Design review of a minibinder against a DUF2493 domain-containing protein

Target sequence: MKVIVAGSRSITSQDMVDRAIEESGFSVSVLVSGGARGVDRMGEKWAESQPIPYLVYPADWGEHGKSAGYIRNAEMAEWADALVAVWDGKSRGTKHMIETAHKSDMPIFVWFSDGRDPKEFTPVN

Starting binder sequence: RRHPRVQGKLTFEDGDRLRRLVIVELPNGRYRVTSNDGVEEVSLSEAREIFREAVRVREEVLSR

Computed backbone of the complex, before any changes:
Amino acid sequence: MKVIVAGSRSITSQDMVDRAIEESGFSVSVLVSGGARGVDRMGEKWAESQPIPYLVYPADWGEHGKSAGYIRNAEMAEWADALVAVWDGKSRGTKHMIETAHKSDMPIFVWFSDGRDPKEFTPVN
Amino acid sequence: RRHPRVQGKLTFEDGDRLRRLVIVELPNGRYRVTSNDGVEEVSLSEAREIFREAVRVREEVLSR
């Protein structure tokens, strides 16, 4: 599967990101990253350590301003097969990534850094 | 100090050959794609298409 790994910029634990990917149960053949600091970067490091191919989808902040991250998230969801989100429960960028993946009817695994149990979204179709 | 950042990396075995692809963002907003075939400087969209094609090739090789 091509798997997006995304999450809150405030998360600093590589072990948390590694565990979230592993506990998702997804068979990751390509990691897809939004290139932000935090979870996105740690997902890239995880991919390098396996090794697994990875591709970064940068946001074009210069052309799209605030919407650049949302446009980049939609582009990732068009190519990827699943999402692993590592989320503080608050960050809007991660919320948008989850909502975008849900609209694409892909499997989603959410690991919460605030102590909640992980949440899974299963494709309807 | 700024270092060029890797924007994509792919390595896989294709028979007895090792296939490699690395994408690095350049200061001018373009991308350097380094592969077994050489080095190119391309746009973001071109770099993405090159990488996606390499993924399709890898998937085909792995399915054999």
């Amino acid at each position: 599967m091509k798997v997006i790994v995304a999450g809150s910029r405030s998360i600093t634990s590589q072990d948390m990101v590694d565990r979230a990917i592993e506990e998702s149960g997804f068979s990751v053949s390509v990691l897809v990253s939004g290139g932000a600091r935090g979870v996105d970067r740690m997902g890239e490091k995880w991919a390098e350590s396996q090794p697994i191919p990875y591709l970064v989808y940068p946001a074009d902040w210069g052309e799209h301003g605030k919407s650049a991250g949302y446009i980049r998230n939609a582009e990732m969801a068009e190519w990827a097969d699943a999402l692993v989100a590592v989320w503080d429960g608050k960050s809007r960028g991660t919320k948008h990534m989850i909502e975008t993946a849900h609209k694409s009817d892909m499997p989603i695994f959410v690991w919460f850094s605030d102590g909640r149990d992980p949440k899974e979204f299963t494709p309807v179709n | 100090r700024r270092h060029p950042r890797v924007q994509g990396k792919l390595t896989f075995e294709d028979g007895d050959r090792l296939r490699r692809l690395v994408i690095v963002e350049l200061p001018n907003g373009r991308y350097r794609v380094t592969s077994n075939d050489g080095v190119e400087e391309v746009s973001l969209s071109e770099a993405r298409e090159i990488f996606r094609e390499a993924v399709r090739v890898r998937e085909e090789v792995l399915s054999r």

All structures and effects on binding described here were computed with a model, and none was measured.

Variant 1. R5V+F51M versus the incumbent, at this point the starting design: predicted binding heavily favored the incumbent. In the binder, loop residue Arg5 had hydrogen-bonded to the backbone of target Gly35 and lain against target Arg41, while helix residue Phe51 had covered the target's Pro53, Tyr54, Leu55 and Trp79. The variant could not be placed reliably. Flexible methionine may have been a poor substitute for a flat ring on that hydrophobic patch, though either mutation could have been responsible.

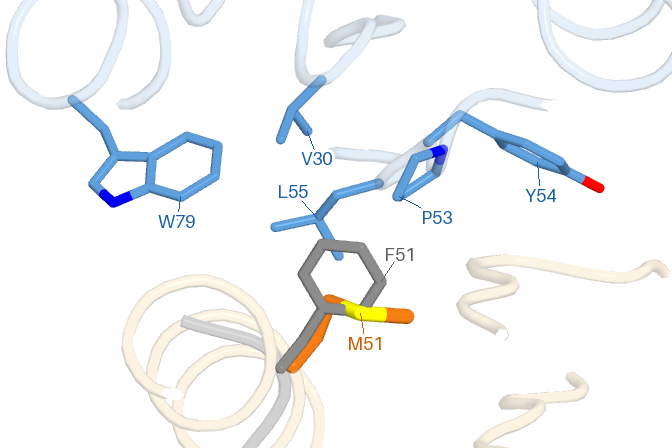
F51M near target Val30, Pro53, Tyr54, Leu55 and Trp79, with the old side chain in gray, the new one in orange and target residues in blue. Only one of the repeated predictions is pictured each time, with dashes for its possible hydrogen bonds; the description keeps to bonds found in a majority of the models.

Variant 2. Following Q7P+R58K, predicted binding was sharply reduced. Gln7, in the binder's first strand, had formed a backbone hydrogen bond with target Val56, and helix residue Arg58 had touched target Pro53 and bonded to the backbone of target Ser29. No dependable bound structure emerged. Proline lacks an amide hydrogen and fits strands poorly, so it plausibly disrupted the pairing between the chains.

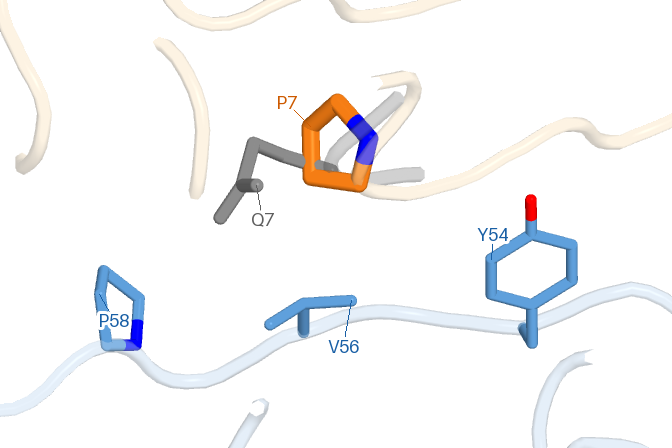
Q7P laid onto the earlier design's pose, with target Tyr54, Val56 and Pro58.

Variant 3. Introducing L10V+F51Y brought a steep decline in predicted binding. Binder Leu10, also in the first strand, had rested on target Pro53. Valine shortened that side chain, while tyrosine added a polar hydroxyl to the ring facing the hydrophobic patch. Either could have spoiled the fit, but the binding mode was too uncertain to show how.

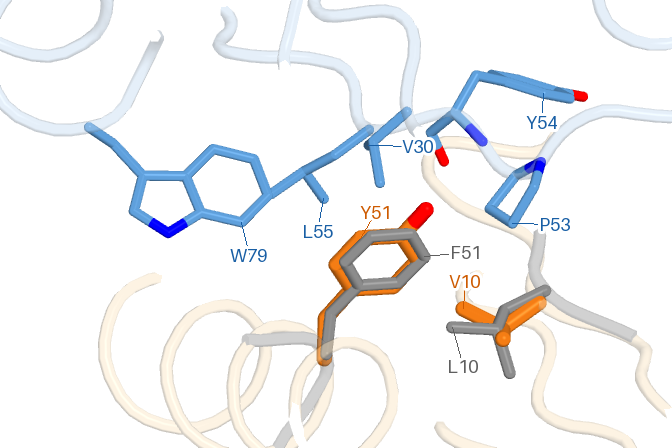
F51Y and L10V with target Val30, Pro53, Tyr54, Leu55 and Trp79.

Variant 4. With R48N+V55I engineered in, the binder was predicted to be a looser partner. Arg48, on its helix, had lain against target Tyr57 and formed a salt bridge with target Glu75. The shorter asparagine only grazed the target strand from Leu55 to Tyr57. Binder Ile55 kept valine's contacts with target Val30 and Trp79 and reached Pro53, but binder Phe51 lost Pro53 and binder Arg58 lost its bond to Ser29. Thinner packing at position 48 or crowding at 55 could have explained the drop.

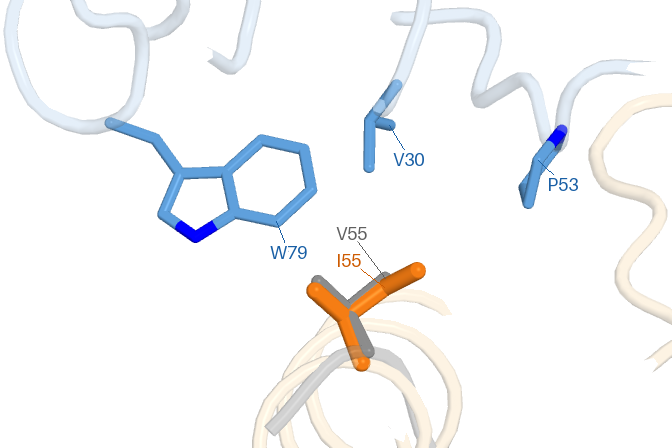
V55I with target Val30, Pro53 and Trp79.

Variant 5. Relative to the incumbent, Q7G+R58Q was predicted to bind far worse. No credible pose was found. Glycine removed the side chain that had packed on target Val56 and probably made the binder's strand too flexible. Glutamine also took away the charge and some of the reach of binder Arg58, so the cause remained ambiguous.

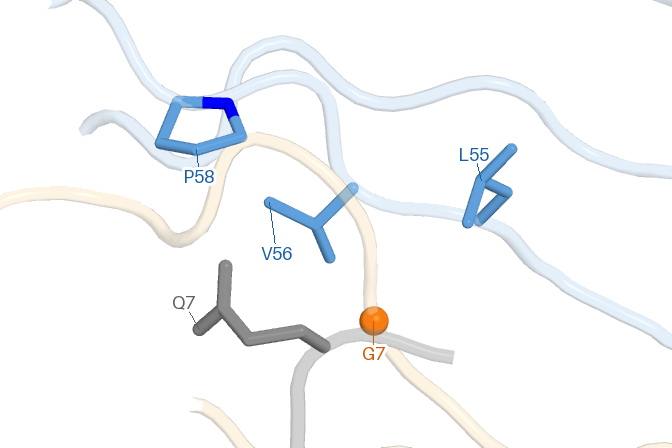
Q7G superimposed on the earlier design's pose, with target Leu55, Val56 and Pro58.

Variant 6. R5K+L10F versus the incumbent: essentially a tie in predicted binding, so the incumbent stayed. Binder Lys5 still lay against the like-charged target Arg41 but made no bond to Gly35, and binder Phe10 sat on target Pro53 as leucine had. Binder Phe51 picked up target Val30, and binder Arg58 shifted its packing from Pro53 to Ser29. The Gly35 bond appeared dispensable, and position 10 seemed to have room for a larger hydrophobic group.

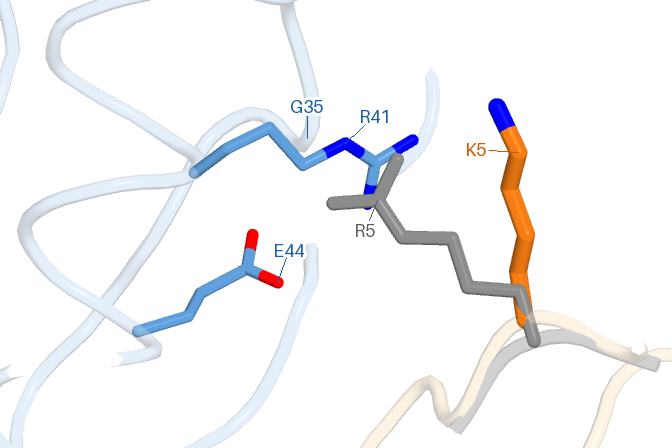
R5K with target Gly35, Arg41 and Glu44.

Variant 7. Following Y31L+R58S, predicted binding fell a long way. Tyr31, in the binder's third strand, had only brushed target Pro58, and leucine made no lasting contact. Binder Ser58 gave up both of arginine's partners, target Ser29 and Pro53, and binder Phe51 also came off Pro53. Serine was probably too short to hold this edge of the interface, although losing the ring at position 31 might also have unsettled the binder's fold.

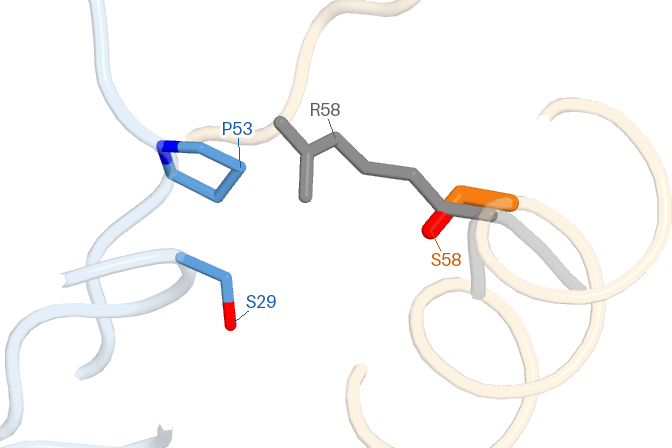
R58S with target Ser29 and Pro53.

Variant 8. Introducing Q7I+R52K gave an improvement in predicted binding, and this variant became the incumbent. Binder Ile7 preserved the backbone bond and packing with target Val56. Lys52, on the binder's helix, bonded to target Tyr57 and lay on Trp79, just as arginine had. The only other change was that binder Val6 left target Tyr54, so the contacts did not explain the gain. Beta-branched isoleucine favors strands and suits a valine neighbor, but its contribution could not be separated from the lysine's.

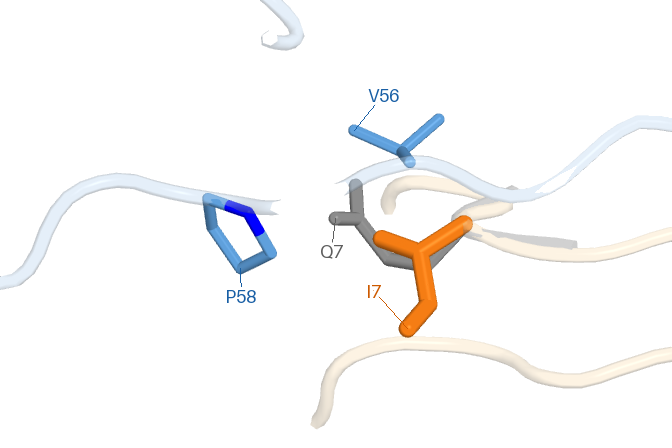
Q7I with target Val56 and Pro58.

Variant 9. With V55R+R58Y built in, the binder was expected to be a much looser partner. Binder Arg55 still touched target Val30 and Trp79, but it put a charge on that hydrophobic surface and ran up against the target's positive Lys2. Binder Tyr58 packed on target Pro53 without a hydrogen bond. Elsewhere, binder Arg48 gained target Leu55 and binder Arg5 lost its packing on Gly35. Charge repulsion was a likely contributor.

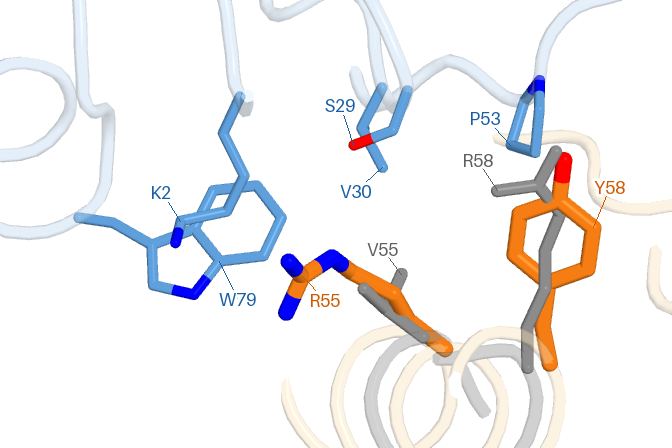
V55R and R58Y with target Lys2, Ser29, Val30, Pro53 and Trp79.

Variant 10. Relative to the incumbent, I7L+K52L was modelled as binding far worse. Binder Leu7 kept the pairing with target Val56 and even reached Pro58. Binder Leu52 stayed on target Trp79 but could not hydrogen-bond to Tyr57, and binder Phe51 and Val55 both lost Trp79. This suggested that a long side chain with a polar tip at position 52 helped seat the helix, though a cost from Leu7 was not excluded.

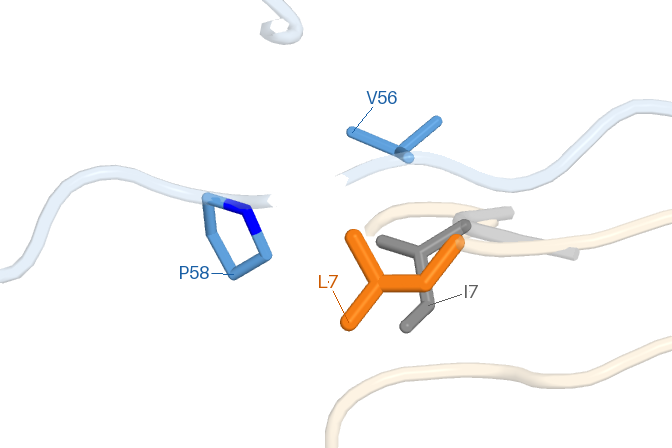
I7L with target Val56 and Pro58.

Variant 11. I7V+Y31F versus the incumbent: predicted binding was about level, and neither mutation was kept. Binder Val7, beta-branched like isoleucine, maintained the backbone bond and packing with target Val56. Binder Phe31 lost tyrosine's faint contact with target Pro58, and binder Leu44 came away from that proline too. Those peripheral contacts seemed to count for little.

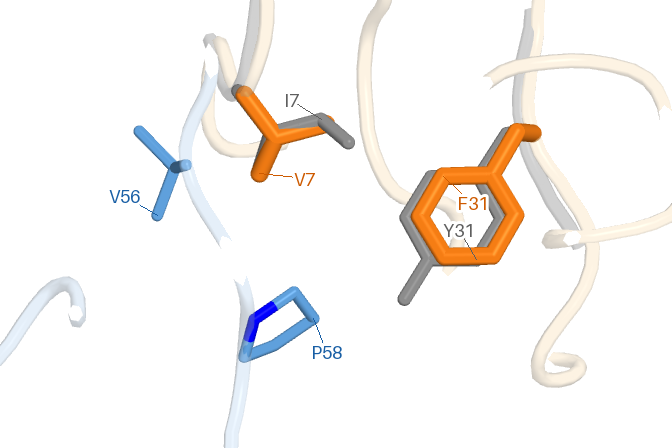
I7V and Y31F with target Val56 and Pro58.

Variant 12. Following K9F+F51Y, predicted binding was greatly weakened. Phe9, in the binder's first strand, retained lysine's backbone bond and packing with target Tyr54 but removed a positive charge near target Glu48. Binder Tyr51 gained a hydrogen bond to the Tyr54 backbone while losing the incumbent's contacts with target Val30 and Pro53. Together with variant 3, this hinted that the patch accommodated a hydroxyl poorly, even with a bonding partner available.

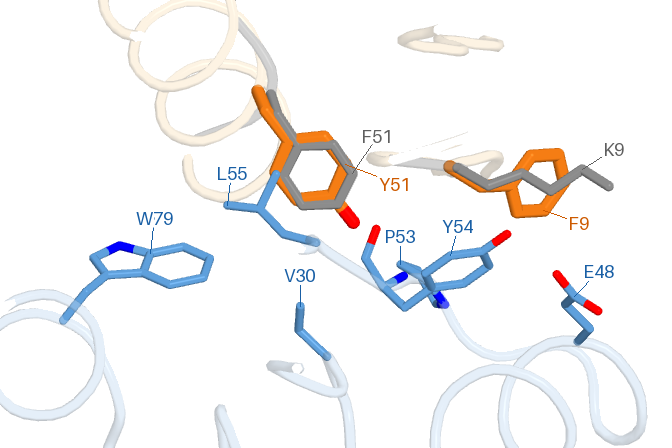
F51Y and K9F with target Val30, Glu48, Pro53, Tyr54, Leu55 and Trp79.

Variant 13. Introducing R5Q+F51S produced a large decline in predicted binding. In the incumbent, binder Arg5 had bonded to target Gly35, packed on Arg41 and formed a salt bridge with Glu44. Neutral glutamine only skimmed them. Binder Ser51 kept just target Leu55 of the broad patch under phenylalanine. Binder Val6 regained Tyr54, but the links from binder Arg48 to Glu75 and from binder Lys52 to Tyr57 disappeared. Both the loop and the helix appeared to have loosened.

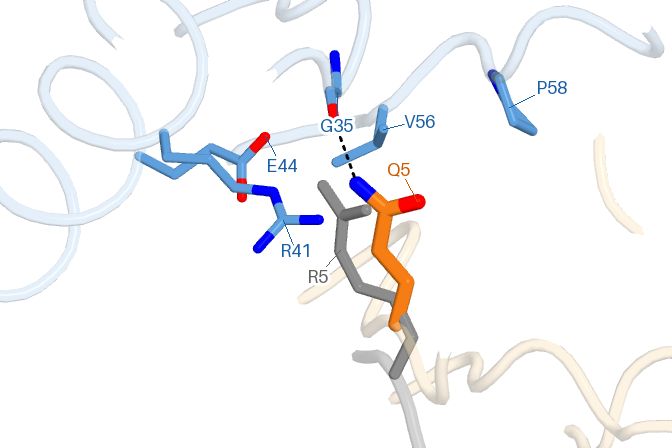
R5Q with target Gly35, Arg41, Glu44, Val56 and Pro58.

Variant 14. With L10I+R48H engineered in, the binder was predicted to be a tighter partner, and it replaced the incumbent. Binder Ile10 stayed on target Pro53. Binder His48 gave up the salt bridge with target Glu75, but packed on Leu55 as well as Tyr57 and hydrogen-bonded to the Val56 backbone. Binder Arg5 lost its packing on Gly35. A compact ring able to bond to the strand edge plausibly outweighed the salt bridge, although isoleucine's preference for strands may have helped too.

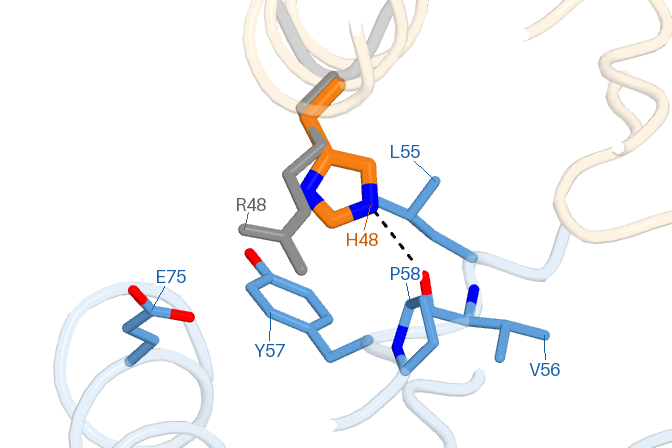
R48H with target Leu55, Val56, Tyr57, Pro58 and Glu75.

Variant 15. Relative to the incumbent, L44F+H48F was predicted to bind worse. Phe44, on the binder's helix, added target Tyr57 to leucine's contact with Pro58. Binder Phe48 covered target Leu55, Tyr57 and Trp79 but could not bond to the Val56 backbone. Binder Phe51 gained Val30, while binder Lys52 lost its bond to Tyr57 and binder Val55 left Trp79. The extra aromatic packing apparently did not repay the lost hydrogen bonds.

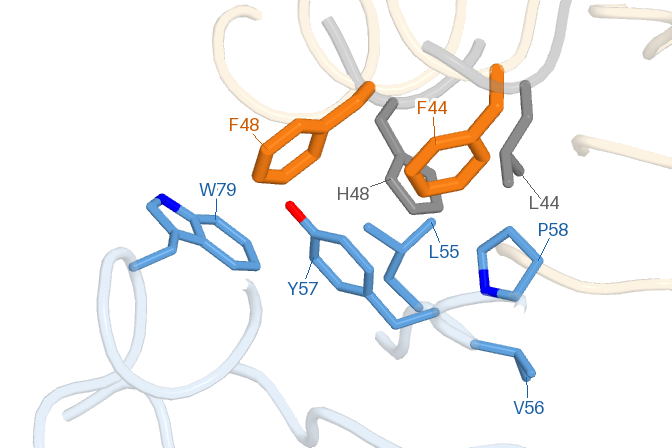
H48F and L44F with target Leu55, Val56, Tyr57, Pro58 and Trp79.

Variant 16. I23V+F51R versus the incumbent: a large predicted advantage to the incumbent. Ile23, in the binder's second strand, had just reached target Leu55, and valine fell short. Binder Arg51 kept Leu55 and bonded to the Val56 backbone but abandoned target Tyr54 and Trp79. Binder His48 lost its Val56 bond and Leu55 contact, and binder Lys9 lost its salt bridge with target Glu48. New packing by binder Arg5 on Gly35 and Ile10 on Leu55 did not compensate. Arginine seemed to have displaced histidine from the strand edge while leaving the hydrophobic patch poorly covered.

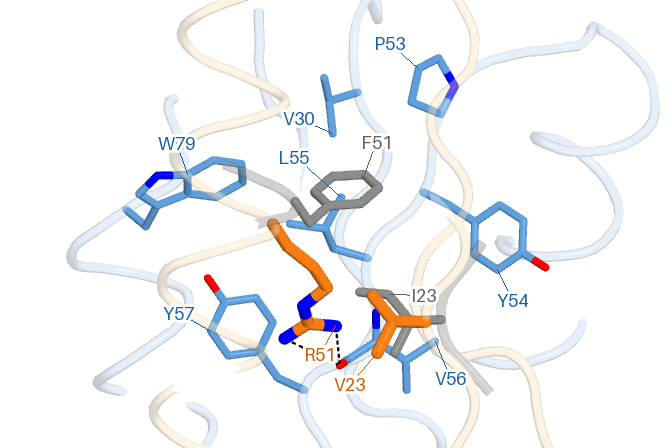
F51R and I23V with target Val30, Pro53 through Tyr57, and Trp79.

The best design was variant 14, carrying Q7I+L10I+R48H+R52K. It had a confidently modelled interface and was predicted to bind far better than the starting design.

Final binder sequence: RRHPRVIGKITFEDGDRLRRLVIVELPNGRYRVTSNDGVEEVSLSEAHEIFKEAVRVREEVLSR

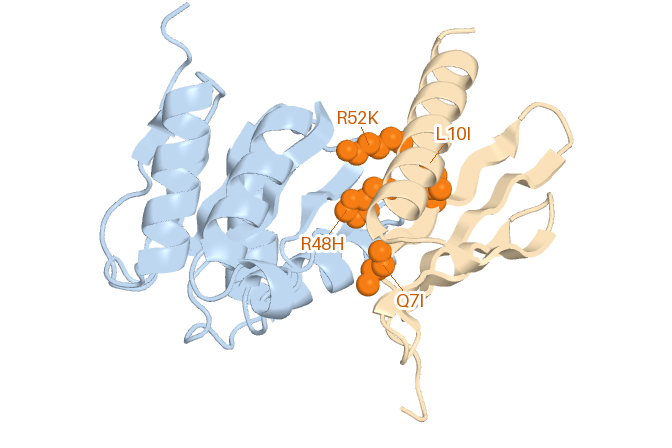
The whole final complex, with the target in pale blue, the binder in pale orange and the side chains that differ from the start as orange spheres.

Because mutations always came in pairs, preferences at single positions remained inferences. The predictions favored a binder that paired a strand with the target's Tyr54 to Val56, through the backbone of binder positions 7 and 9. Isoleucine or valine suited position 7, and isoleucine at 10 covered target Pro53. Binder Arg5 and Lys9 supplied positive partners for target Glu44 and Glu48.

On the binder's helix, the predictions favored phenylalanine at 51, over target Tyr54, Leu55 and Trp79, and a small hydrophobic valine at 55, against target Val30 and Trp79. Beside these they favored side chains that could both pack and hydrogen-bond: histidine at 48 for the target's Val56 backbone, and lysine or arginine at 52 for its Tyr57. Arginine at 58, against target Pro53, was best left alone, since every variant replacing it fared far worse.

The computed results argued against proline or glycine in the pairing strand, any of the tested replacements for binder Phe51, a positive charge next to target Lys2, and trading the hydrogen bonds at binder positions 48 and 52 for purely hydrophobic side chains.